# Fitting a minibinder to a Flavobacteriaceae carrier domain

The surface covered by the binder lay across helices and neighbouring loops of a carrier domain-containing protein from Flavobacteriaceae. It combined a hydrophobic patch, a polar rim and a cluster of acidic side chains. All structures and effects described here came from computational prediction and may not reflect real binding.

Target sequence: MIDISQELVEEKIAEVIKEIADTLEIEVSIDSASCPGLLPGITSQVLVTVLGRLEKKLDVIIPDDCYVFYDKKEQKQLDIKMSAEKLIKHAKYEK

Starting binder sequence: MSEKEERILRAFRRAQRAVRSGDKDDFERSMEEVVSLAKELEDDDDFSIEQILALYLYLAEELR

The 64-residue binder used helix 1 to reach from the target's Ser44 and Gln45 to its acidic cluster, while helix 3 covered the patch around target Leu24 and Val46. Each candidate added two binder substitutions to the best design so far, so its outcome belonged to the pair.

## The edges of the interface

With p.Gln51Met and p.Glu62Leu on the binder, predicted binding fell far below that of the starting design. On helix 3, Gln51 had hydrogen-bonded to target Thr43 and Gln45, and Glu62 had formed salt bridges with target Arg53 and Lys56. The candidate could not be placed reliably, so its new contacts were unknown.

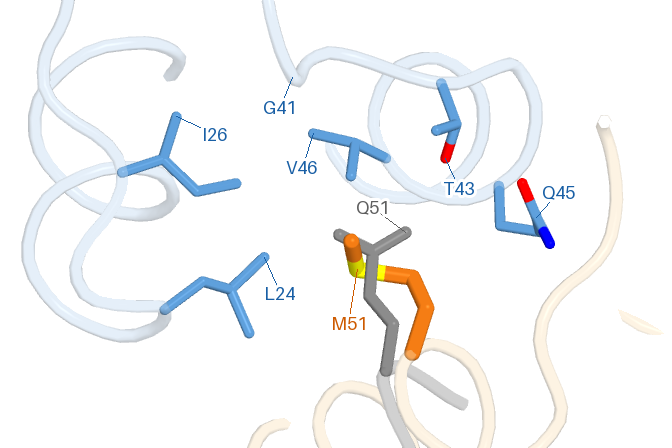
The p.Gln51Met site near target Leu24, Thr43, Gln45 and Val46, with the old side chain gray, the new one orange and target residues blue. Only one of the repeated predictions is pictured each time, with dashes for its possible hydrogen bonds; the text counts only contacts that most of the models share.

The pair p.Leu9Asn and p.Glu62Phe improved predicted affinity and was carried forward. On helix 1, Leu9 had only rested against target Ser44, Gln45 and Val48, whereas Asn9 hydrogen-bonded to the first two, plausibly a better match for this polar rim. Phe62 gave up the salt bridges and lay against target Arg53. Binder Glu5 and Tyr58 gained hydrogen bonds to target Ser44 and Arg53, respectively.

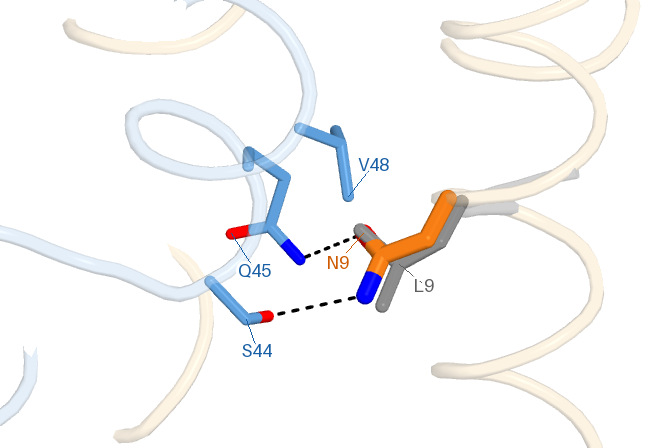
The p.Leu9Asn site beside target Ser44, Gln45 and Val48.

## The acidic cluster and the hydrophobic patch

Once the binder took on p.Arg13Tyr and p.Gln51Ile, its modelled engagement was impaired relative to the best design so far. On helix 1, Tyr13 replaced the arginine's salt bridges to target Glu55 and Asp64 with hydrogen bonds, probably a poorer answer to their charge. Ile51 only grazed the target, losing the glutamine's hydrogen bonds to Thr43 and the Gly41 backbone.

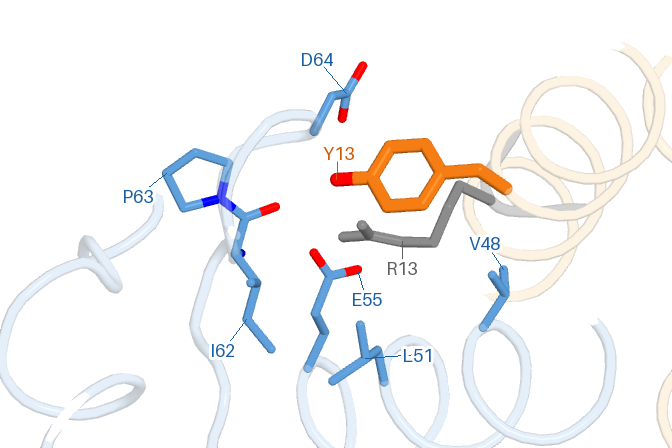
The p.Arg13Tyr site with target Glu55, Ile62 and Asp64.

The candidate with p.Arg13Phe and p.Arg17Asn behaved in prediction as a severely compromised binder. Both helix 1 arginines had paired with target Glu55 and Asp64 and hydrogen-bonded to the Ile62 backbone. Phe13 merely leaned on Asp64 and the short Asn17 scarcely reached Glu55, apparently leaving these acids without charged partners.

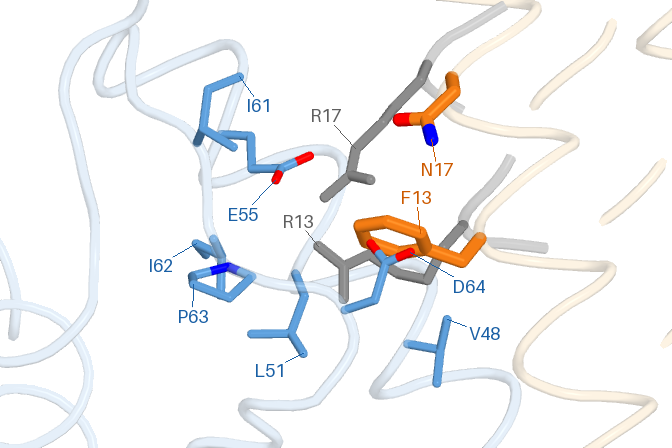
The p.Arg13Phe and p.Arg17Asn sites with target Glu55, Ile62 and Asp64.

With p.Asn9Met and p.Arg13Asn, computed binding went sharply down. Met9 still touched target Ser44, Gln45 and Val48 but lacked the asparagine's hydrogen bonds. Asn13 lost the arginine's salt bridges and backbone bond, hardly meeting target Val48 and Asp64. Polarity alone seemed no substitute for length and charge.

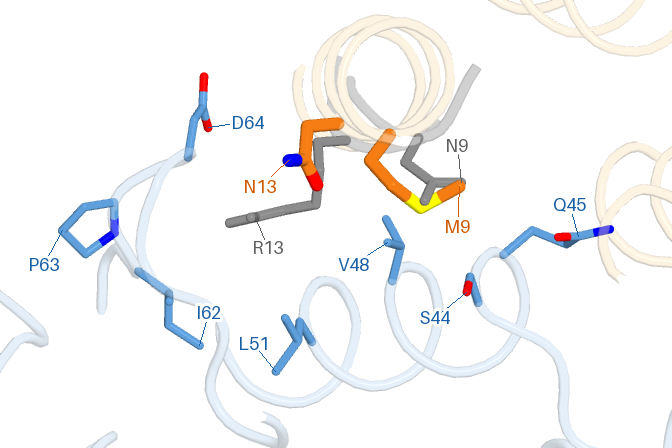
The p.Asn9Met and p.Arg13Asn sites with target Ser44, Gln45, Val48 and Asp64.

The substitutions p.Arg17Phe and p.Leu55Tyr greatly weakened predicted affinity. Arg17 had bridged target Glu55 and Asp64, while Leu55 on helix 3 had nestled among target Leu24, Gln45, Val46 and Thr49. Lost charge pairing and crowding by tyrosine were both possible causes, but no trustworthy arrangement of the complex emerged.

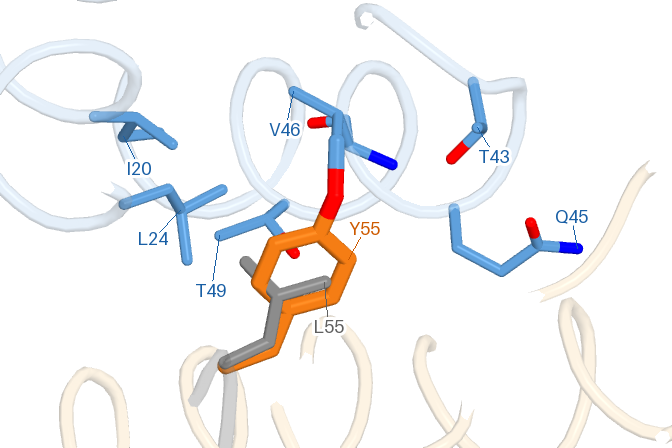
The p.Leu55Tyr site among target Leu24, Gln45, Val46 and Thr49.

## Around target Gln45

When the binder acquired p.Phe12Leu and p.Glu50Pro, its expected engagement was enhanced, and both were kept. On helix 1, Phe12 had touched target Gln45, whereas Leu12 also reached Val48, suggesting a better fit for the smaller, branched side chain. Binder position 50 made no lasting target contact either way, although proline may have suited its place early in helix 3.

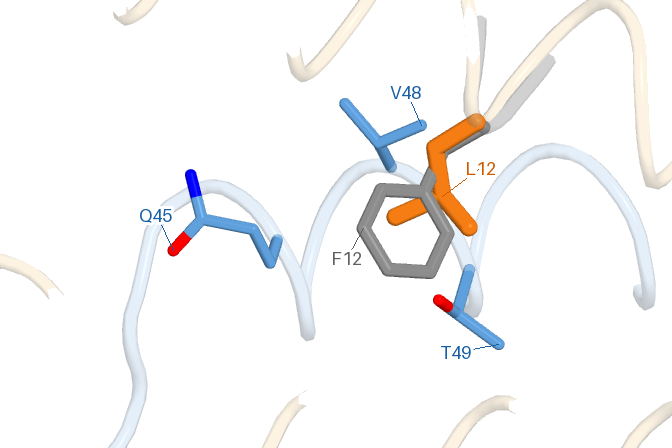
The p.Phe12Leu site near target Gln45, Val48 and Thr49.

The candidate carrying p.Asp25Arg and p.Phe47Ile was modelled as an improved binder and became the best design so far. Position 25, on helix 2, had no stable contact with the target before or after. In the binder's loop, Ile47 largely gave up the phenylalanine's contact with target Gln45, while binder Ile52 gained one. These contacts did not clearly explain the gain.

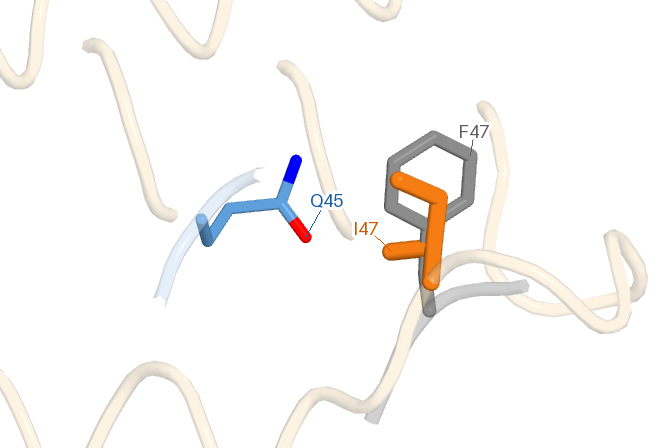
The p.Phe47Ile site beside target Gln45.

## Along the target helix bearing Gly52 and Arg53

With p.Arg20Met and p.Tyr58Asp on the binder, predicted binding dropped steeply. Arg20 on helix 1 had formed salt bridges with target Asp59 and Glu94 and bonded to the Val60 backbone; Met20 simply rested on target Glu55. On helix 3, Asp58 gained a salt bridge to target Arg53 but lost the tyrosine's contacts with Glu19, Ile20 and Thr49. The new charge pair apparently could not repay these losses.

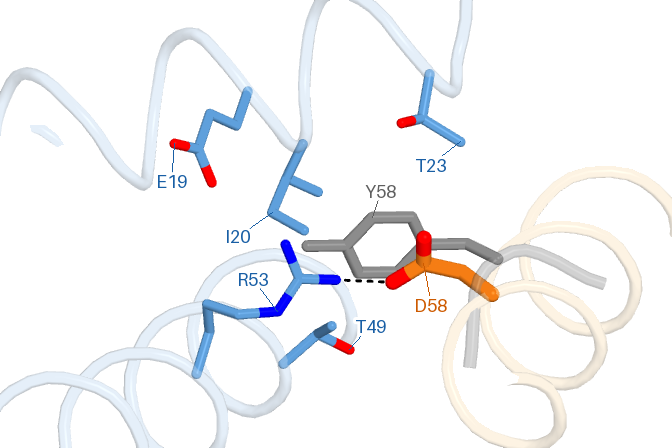
The p.Tyr58Asp site with target Glu19, Ile20, Thr23, Thr49 and Arg53.

Together, p.Gln16Ala and p.Glu40Ala raised computed affinity and were retained. On helix 1, Gln16 had bonded to the backbone of target Val48 and lain against Thr49 and Gly52, while Ala16 only brushed Gly52. Position 40 on helix 2 had no persistent target contact in either form. A smaller residue 16 may have let the helices settle, since binder Arg20 now touched target Lys56 and binder Ala54 touched target Leu24.

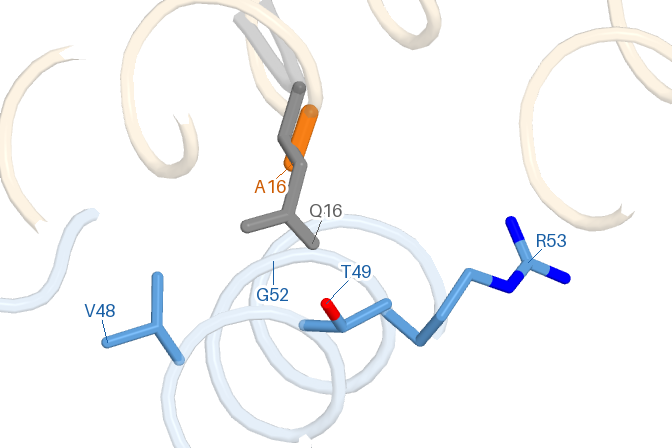
The p.Gln16Ala site facing target Val48, Thr49, Gly52 and Arg53.

## Helix 3 and the loop before it

When the binder took on p.Ser48Asp and p.Leu57Val, its predicted engagement was roughly preserved, and the pair was not adopted. Neither loop position 48 nor helix 3 position 57 held a consistent target contact before or after, which fitted the lack of effect.

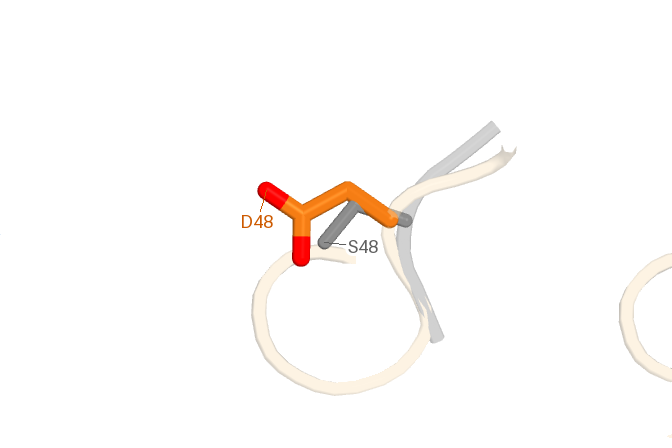
The p.Ser48Asp site, with no target residue near enough to be drawn.

The candidate with p.Gln51Leu and p.Ala54Tyr behaved as a compromised binder in the prediction. Leu51 kept the packing against target Leu24, Thr43 and Val46 but could not hydrogen-bond to Thr43, a possible cause of the decline. Tyr54, like alanine, touched target Leu24, while binder Leu55 lost contact with target Val46.

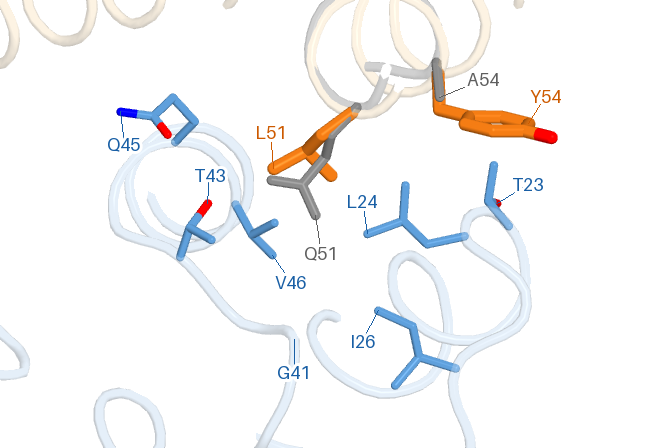
The p.Gln51Leu and p.Ala54Tyr sites near target Leu24, Thr43 and Val46.

With p.Leu12Phe and p.Leu55Met, modelled binding was far down. The restored Phe12 touched target Gln45 and Val48, as leucine had. Met55 exchanged target Gln45 for Ile20, and binder Gln51 and Ala54 both lost their packing against target Leu24. The longer methionine may have unsettled helix 3, though the bulkier residue 12 could also have contributed.

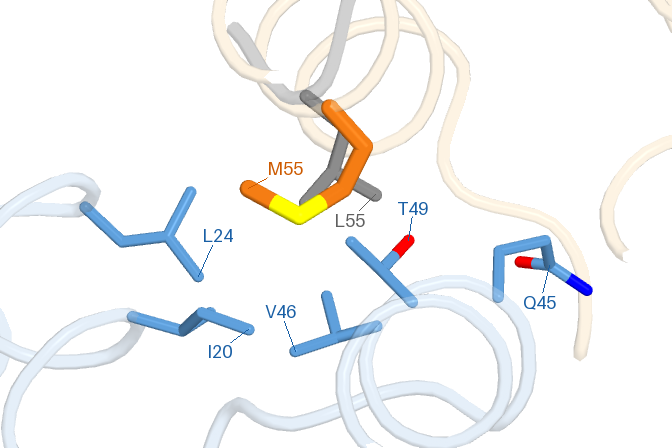
The p.Leu55Met site among target Ile20, Leu24, Gln45, Val46 and Thr49.

## The flanks at target Ser44 and Arg53

The pair p.Glu5Tyr and p.Phe62Lys weakened expected affinity. On helix 1, Tyr5 lost the glutamate's hydrogen bond to target Ser44 and made little contact. Lys62 still lay against target Arg53 and added a salt bridge to Glu19, but repulsion from the arginine may have offset that gain.

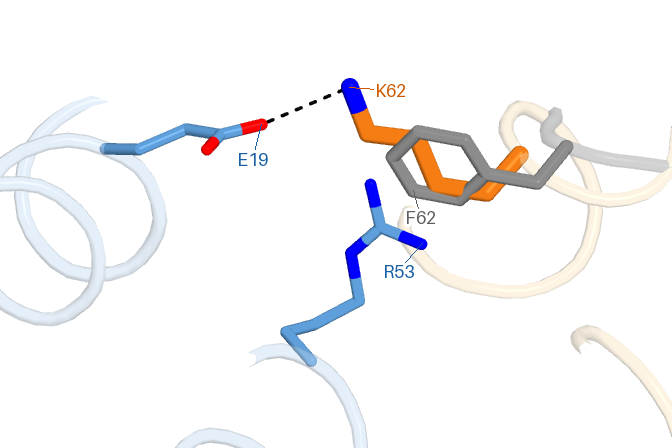
The p.Phe62Lys site with target Glu19 and Arg53.

Given p.Ala54Asp and p.Phe62Leu, the binder's computed engagement stayed about the same, and the best design so far was unchanged. Asp54 kept the contact with target Leu24, and Leu62 that with target Arg53, suggesting that position 62 did not require an aromatic ring.

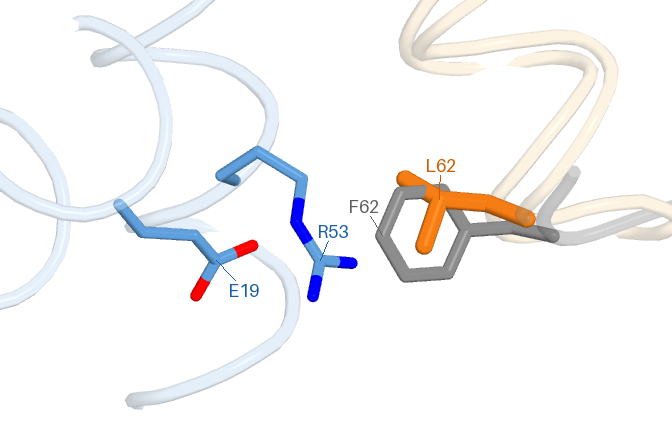
The p.Phe62Leu site with target Glu19 and Arg53.

The candidate bearing p.Asn9Ser and p.Leu59Ile was predicted to be a much poorer binder. The shorter Ser9 kept a hydrogen bond to target Gln45 but not to Ser44, which also lost its bond from binder Glu5. On helix 3, Ile59 touched target Thr49 as leucine had. Releasing Ser44 was a plausible cause, although isoleucine's different branching could also have mattered.

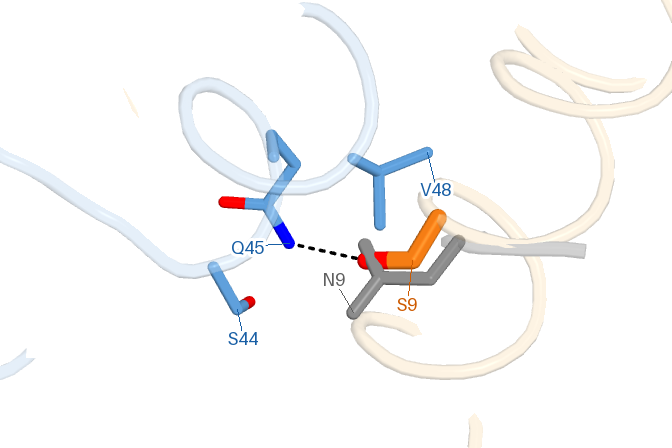
The p.Asn9Ser site beside target Ser44, Gln45 and Val48.

## The whole interface

The best design overall carried p.Leu9Asn, p.Phe12Leu, p.Gln16Ala, p.Asp25Arg, p.Glu40Ala, p.Phe47Ile, p.Glu50Pro and p.Glu62Phe. It was predicted to bind far better than the starting design, with a confidently modelled interface.

Final binder sequence: MSEKEERINRALRRAARAVRSGDKRDFERSMEEVVSLAKALEDDDDISIPQILALYLYLAEFLR

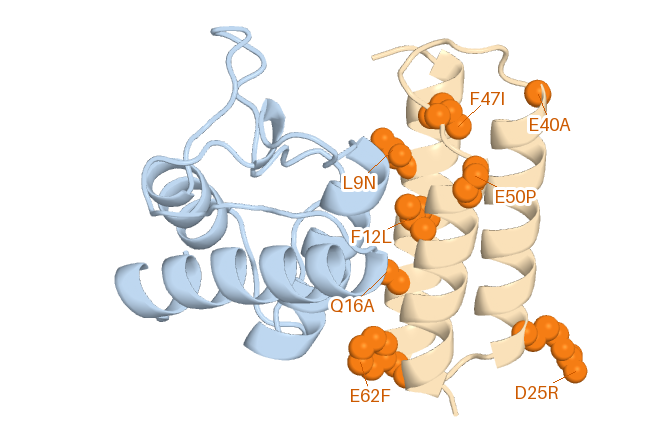
The final complex, with the target pale blue, the binder pale orange and side chains that differ from the start as orange spheres.

On binder helix 1, the predictions favored arginines at 13, 17 and 20, whose long, positive side chains reached both the target's acids and its loop backbone. They also favored Glu5 and Asn9 as hydrogen-bonding partners for the polar rim, leucine at 12 and a small residue at 16. On helix 3, they favored Gln51 bonding to target Thr43, Leu55 on the hydrophobic patch, Tyr58 spanning target Glu19 and Arg53, and phenylalanine or leucine at 62.

Although paired substitutions left individual contributions uncertain, the predictions argued against neutral replacements for those arginines, methionine or serine at 9, nonpolar residues at 51, longer or bulkier ones at 55, aspartate at 58 and lysine at 62.